# Mutating a nanobody against a Burkholderiales DUF4440 protein

The nanobody covers a largely hydrophobic surface on its target, a DUF4440 domain-containing protein from Burkholderiales. Helix and strand residues contribute methionine, isoleucine and aromatic side chains, accompanied by a helical aspartate and a loop that carries a glutamate. All structures and binding outcomes described here are computed, and none has been measured experimentally.

Target sequence: MNLNLNLNQAIEKLQTLCRQGDAAVLHREMFCADCSINGEGTPVITVGGDLLPMLTDMLKITPHLSIRSVRTVAINEGAAITWLEWTSPPAGGAGDQIAMRSLTAWRKEQDGWRIAADMYGFGPFAGN

Starting nanobody sequence: EVQLQASGGGFVQPGGSLRLSCAASGAIPPGGDMGWFRQAPGKEREFVSAISLFFGSLHYYADSVKGRFTISRDNSKNTVYLQMNSLRAEDTATYYCAWGRRRGYDTEYDYWGQGTQVTVSS

Here is the predicted structure of the unmutated complex.
Amino acid sequence: MNLNLNLNQAIEKLQTLCRQGDAAVLHREMFCADCSINGEGTPVITVGGDLLPMLTDMLKITPHLSIRSVRTVAINEGAAITWLEWTSPPAGGAGDQIAMRSLTAWRKEQDGWRIAADMYGFGPFAGN
Amino acid sequence: EVQLQASGGGFVQPGGSLRLSCAASGAIPPGGDMGWFRQAPGKEREFVSAISLFFGSLHYYADSVKGRFTISRDNSKNTVYLQMNSLRAEDTATYYCAWGRRRGYDTEYDYWGQGTQVTVSS
Repeated sequence: MNLNLNLNQAIEKLQTLCRQGDAAVLHREMFCADCSINGEGTPVITVGGDLLPMLTDMLKITPHLSIRSVRTVAINEGAAITWLEWTSPPAGGAGDQIAMRSLTAWRKEQDGWRIAADMYGFGPFAGN
Repeated sequence: EVQLQASGGGFVQPGGSLRLSCAASGAIPPGGDMGWFRQAPGKEREFVSAISLFFGSLHYYADSVKGRFTISRDNSKNTVYLQMNSLRAEDTATYYCAWGRRRGYDTEYDYWGQGTQVTVSS
């Protein structure tokens, strides 16, 4: 019933933790222990604890990250997919806005939603 | 517009080392990557290594160079390095660096530097 509301709260928490800049806290709080990520520019699937250097890199580059769901798809009461747009000014403040798109799979765990898998690309979604 | 300057090639004996540099000028979007390719005379260009410019911890290597070559990046200089150790005669080639700024689901390299020659003499 309140799947979209719960995901909105999870997305707000994700955004807040990204802006706080602590990759270990972000990883622990928002990612499943077995989370896997792949995306544009690499053939490698990064899993679990190996995500920590990847998240550290992201947080250095995008200190003012904003995250919005363009589309949320409920699969069942414990699983959902979001099409997320991630945007930030660059860390130095000069230059074009950084944009990423992702398909993000979420799993409901005992104390909230966590990311179970993610596949990303660079650039924003098309307008409207 | 991205301009690429590859350097560091030279003549080396088998077992030796060389470090290639690829300097990029212009504003580089963080979503691209830098790759190294090589081409020996009469052969097709082949992939060597690549590093993500956004997730600098993400990099990978062709099987033929794993354990011998290391790609790295200097965030402050828009420069990517290829450290080549334990060089063999079959590593002799012109080495090219490339940058891809394509956004979307495919990564293709849009800009290529001039090659730098690496010669490993037996």

Residues are numbered sequentially along each chain, not by an antibody scheme. Each mutant is built on, and compared with, the best design so far, called the baseline.

## CDR2 and the target helix

As long as L58→Y is included, the binder is predicted to underperform the baseline. Binder L58, in CDR2, rests against target M54, a pairing of two nonpolar side chains. The tyrosine mutant cannot be placed reliably on the target, so its contacts are unknown, but a rigid ring with a hydroxyl may fit this space poorly. Leucine stays.

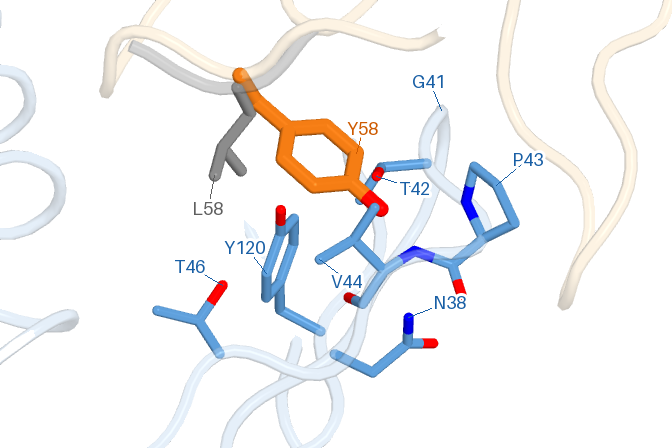
L58→Y is overlaid on the baseline pose near target T42, P43 and Y120, with the old side chain gray, the new one orange and target residues blue. Throughout, dashed lines are the polar contacts of just the one model drawn; the description keeps to bonds found in a majority of the models.

When S57→A is introduced into the baseline, predicted binding declines. Binder S57 lies against target P53 and hydrogen-bonds to target D57 through both backbone and side chain. The mutant has no dependable pose, but alanine lacks the hydroxyl, and losing that partner for the aspartate is a likely cost. Serine is retained.

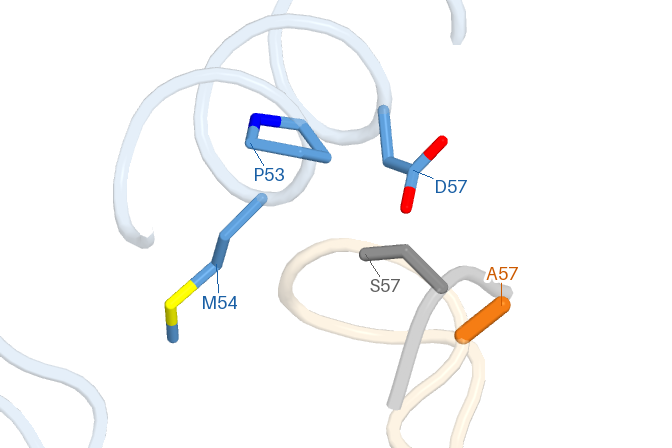
S57→A is overlaid on the baseline pose beside target P53, M54 and D57.

Relative to the baseline, G56→L seems to disfavor complex formation in the model. The backbone of binder G56 also hydrogen-bonds to target D57, whereas the leucine mutant's placement is uncertain. Glycine may permit a close approach or a backbone conformation that leucine cannot, and it remains in place.

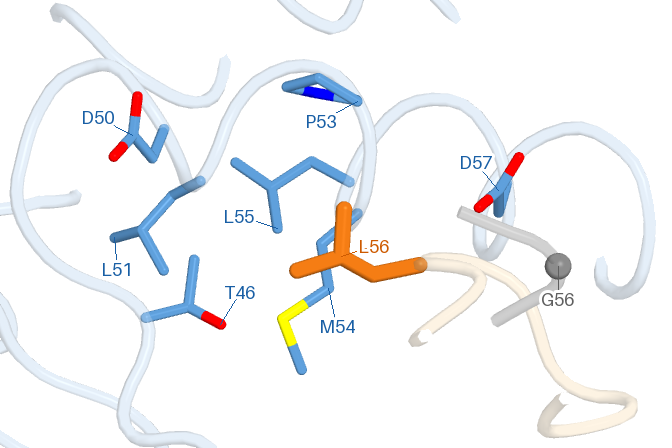
G56→L is superimposed on the baseline pose near target P53, M54 and D57.

## CDR3 and CDR1 at the edge of the site

For the G104→W mutant, computed affinity declines. Binder G104, in CDR3, makes no persistent contact with the target, and the tryptophan mutant yields no trustworthy complex, so contacts do not explain the loss. The large indole might crowd its surroundings or alter the loop's shape. The mutation is dropped.

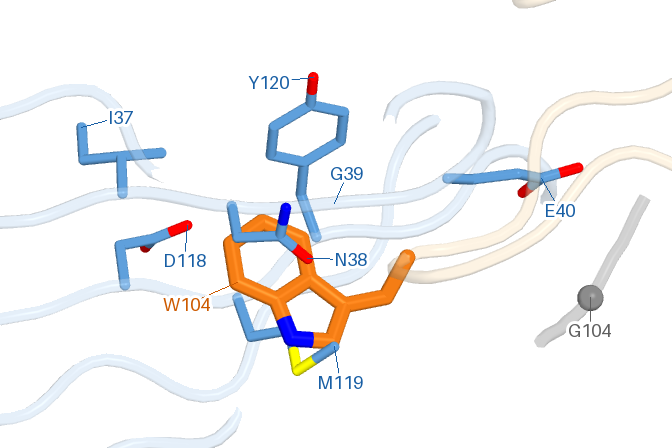
G104→W is overlaid on the baseline pose near target N38, E40 and Y120.

Of the baseline and the G31→R mutant, the better predicted binder is the baseline. Binder G31, in CDR1, only grazes target E40 and F122. Although arginine could in principle pair with the glutamate, no reliable pose supports such a bond. A long, charged side chain may be hard to accommodate here, and glycine is kept.

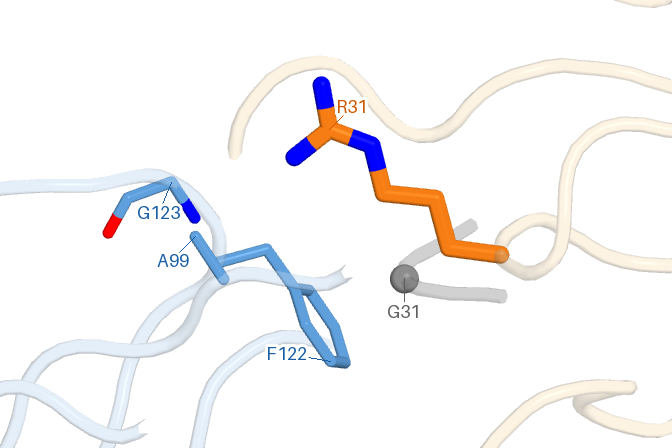
G31→R is shown with target A99, F122 and G123.

## CDR2 beside target M54

Following L58→M, the modelled complex is less stable. The baseline's contact between binder L58 and target M54 cannot be assessed in the mutant, whose position is unresolved. Methionine is also nonpolar, which suggests that leucine's branched shape matters in addition to its hydrophobicity. The starting design remains the baseline.

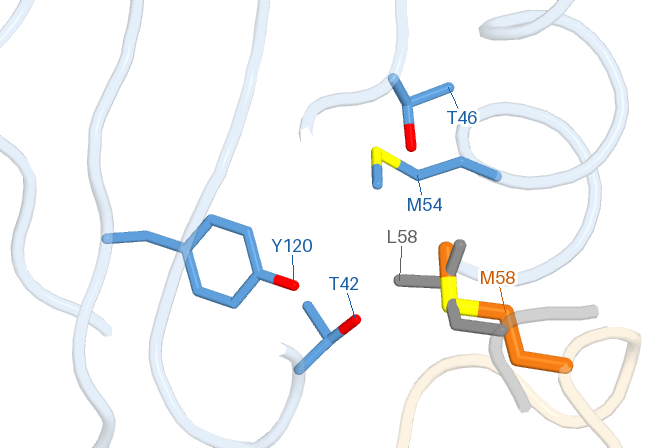
L58→M is shown among target T42, T46, M54 and Y120.

## CDR1 and the target loop

As long as D33→N is included, the binder is expected to outbind the baseline. Binder D33, in CDR1, makes only marginal contact with target G41, while N33 hydrogen-bonds to that residue's backbone. Asparagine is similar in size but neutral, and its amide can donate a hydrogen bond where a carboxylate cannot. The new bond probably contributes to the gain, perhaps helped by removing a negative charge near target E40. D33→N enters the baseline.

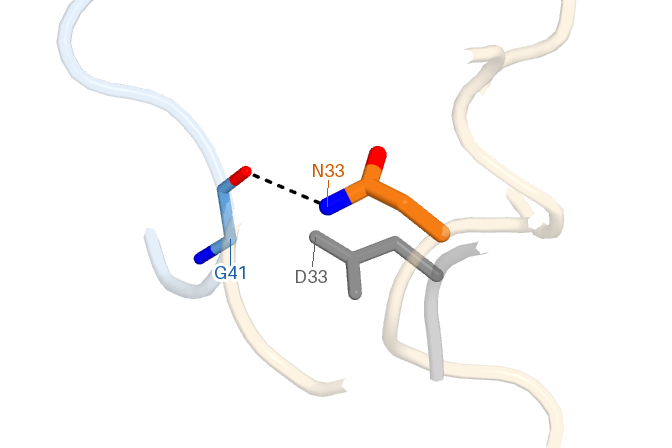
D33→N is shown next to target G41.

When N33→T is introduced into this new baseline, computed binding declines. The asparagine bonds to the backbone of target G41, but the threonine mutant gives no clear binding arrangement. Threonine can also donate a hydrogen bond, yet its shorter, branched side chain may lack the necessary reach. N33 is retained.

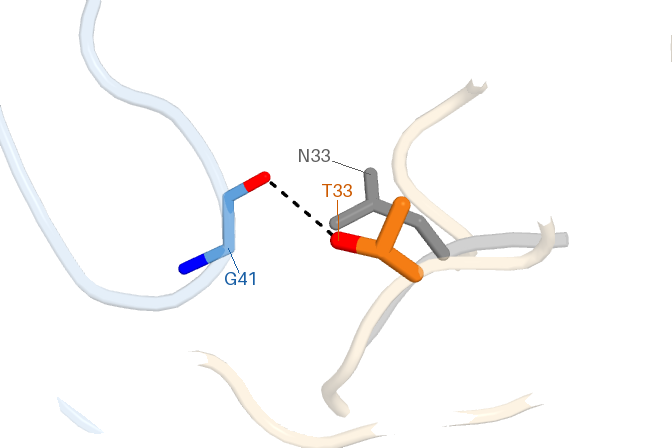
N33→T is shown next to target G41.

## CDR2 between the target loop and helix

Relative to the baseline, L58→H is predicted to disfavor complex formation strongly. Binder L58 now touches target T42 as well as M54, while the histidine mutant cannot be positioned with confidence. As with tyrosine, a flat ring bearing polar atoms appears to be a poor substitute for a branched aliphatic group. Leucine stays.

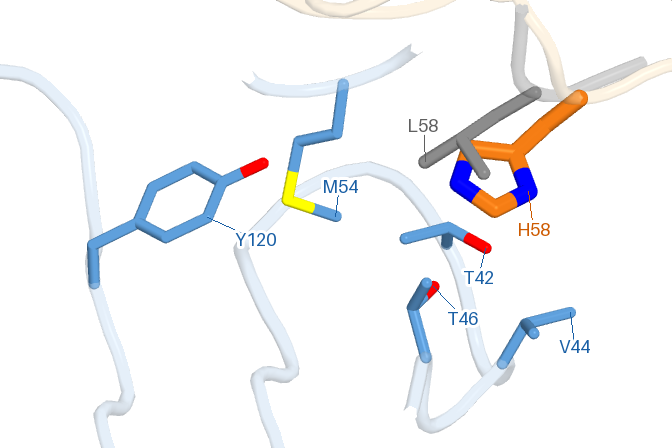
L58→H is shown among target T42, V44, T46, M54 and Y120.

For the G56→L mutant, now made with N33 present, predicted affinity declines sharply. Binder G56 still hydrogen-bonds to target D57 through its backbone, and the mutant again lacks a credible pose. The CDR1 improvement does not appear to relax the preference for glycine, which is kept.

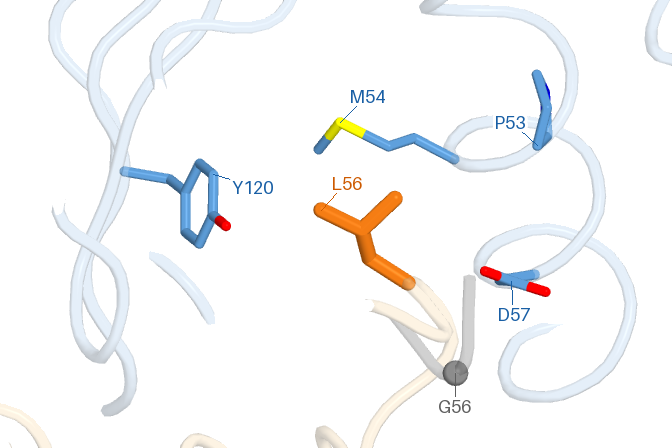
G56→L is overlaid on the baseline pose near target P53, M54, D57 and Y120.

Between the N33-containing baseline and its L58→M mutant, the model favors the baseline as the better binder. Leucine sits against target T42 and M54, whereas methionine's contacts are undetermined. A loss in both backgrounds supports the inference that a flexible, unbranched chain fills this space less well. The baseline is unchanged.

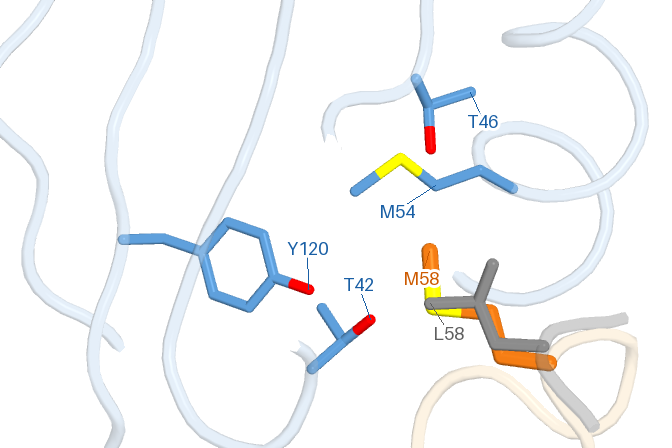
L58→M is shown with target T42, T46, M54 and Y120.

## CDR1 and CDR2 over the target strands

Following P30→L, the complex is predicted to be more stable. Binder P30, in CDR1, contacts target I98, and L30 keeps the same partner, so the contacts alone do not account for the gain. Leucine may fit the nonpolar isoleucine more closely, or removing proline's ring may let the loop settle more favorably. P30→L joins D33→N in the baseline.

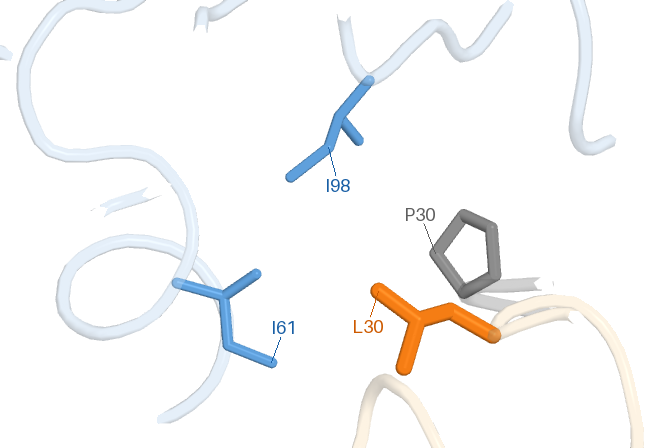
P30→L is shown beside target I61 and I98.

As long as F55→M is included, the binder is expected to fall far short of the baseline. Binder F55, in CDR2, nestles against target M54, Y120 and F122, spanning helix and strand. No reliable arrangement emerges for the mutant. Methionine preserves hydrophobicity but probably cannot replace a broad, rigid ring against the target's aromatic residues. Phenylalanine is retained.

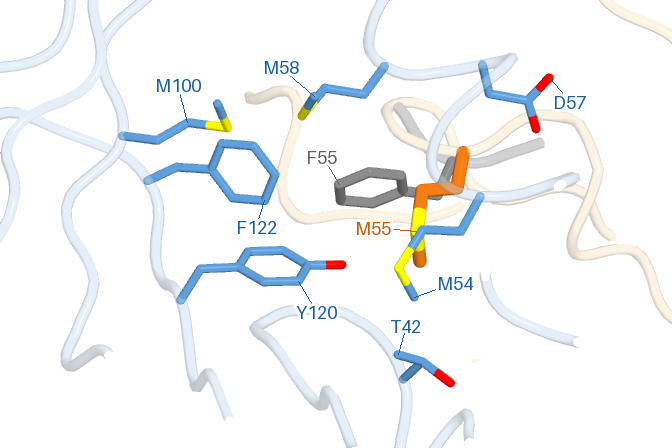
F55→M is shown among target M54, M58, M100, Y120 and F122.

When G31→V is introduced into the baseline, predicted binding holds about steady. Binder G31 only brushes target E40 and F122, whereas valine packs against F122. This nonpolar contact brings no evident gain, possibly because valine also restricts the loop's backbone. The position seems to tolerate a small hydrophobic group better than it did arginine, but the baseline keeps glycine.

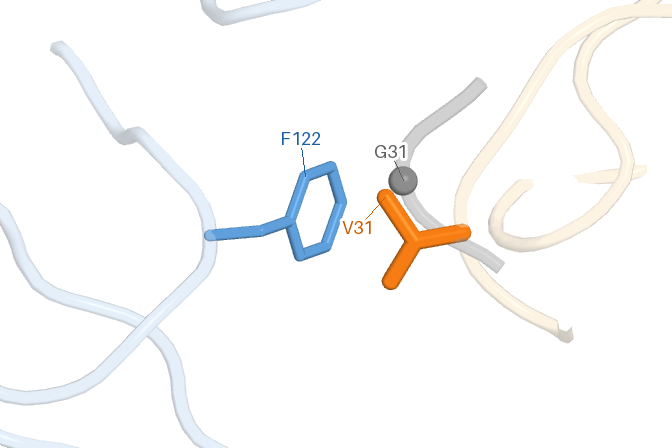
G31→V is shown beside target F122.

## The CDR3 loop

Relative to the baseline, G100→F seems to favor complex formation in the model. Neither glycine nor phenylalanine at this CDR3 position makes a lasting contact with the target. However, the neighboring binder residue R101 gains a contact with target E40. The effect is therefore probably indirect: phenylalanine may shape or stiffen CDR3 so that the arginine meets the oppositely charged glutamate. G100→F is carried forward.

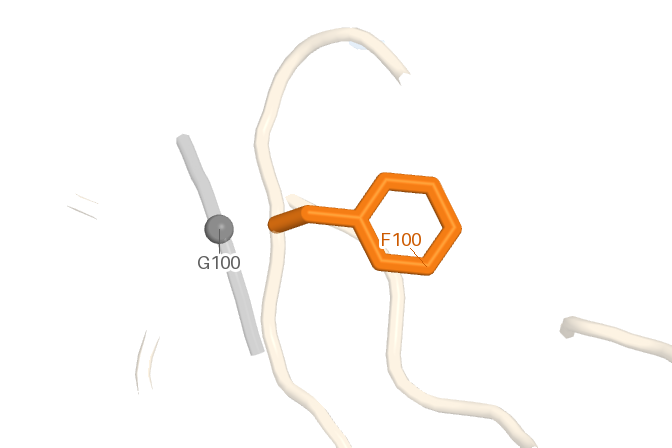
G100→F is shown with no target residue close enough to be drawn.

## The whole interface

The best design overall combines P30→L, D33→N and G100→F. It is predicted to bind far better than the starting nanobody, although confidence in its modelled interface is moderate.

Final nanobody sequence: EVQLQASGGGFVQPGGSLRLSCAASGAIPLGGNMGWFRQAPGKEREFVSAISLFFGSLHYYADSVKGRFTISRDNSKNTVYLQMNSLRAEDTATYYCAWFRRRGYDTEYDYWGQGTQVTVSS

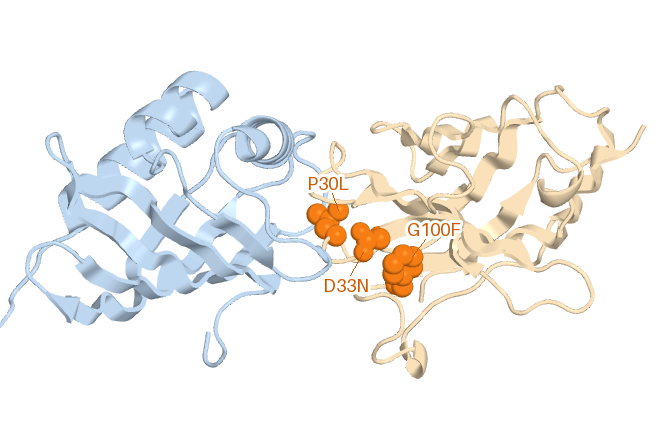
The final complex is shown with the target pale blue, the binder pale orange and the mutated binder side chains L30, N33 and F100 as orange spheres.

The predictions favor an aromatic CDR2 core on this target's hydrophobic surface. In the final model, binder F54, which was never mutated, lies against target M58, I61, T62, M100 and F122, while binder F55 meets target M54 and Y120. Binder L58 supplies a branched nonpolar partner for target M54, and the nanobody's framework residue Y60, also untested, rests on target P43. In CDR1, leucine is preferred to proline at position 30, opposite target I98.

Around this core, the favored polar contacts are specific. Binder G56 and S57 hydrogen-bond to target D57, and the neutral amide residue N33 bonds to the backbone of target G41. Binder R101 forms a salt bridge with target E40, possibly supported by binder F100.

The predictions argue against leucine at binder position 56, tryptophan at 104, arginine at 31, and aspartate or threonine at 33. They also disfavor removing the hydroxyl at 57 or placing a polar ring at 58. Even methionine is disfavored at 55 and 58, suggesting that this surface calls for a matching side-chain shape as well as hydrophobicity.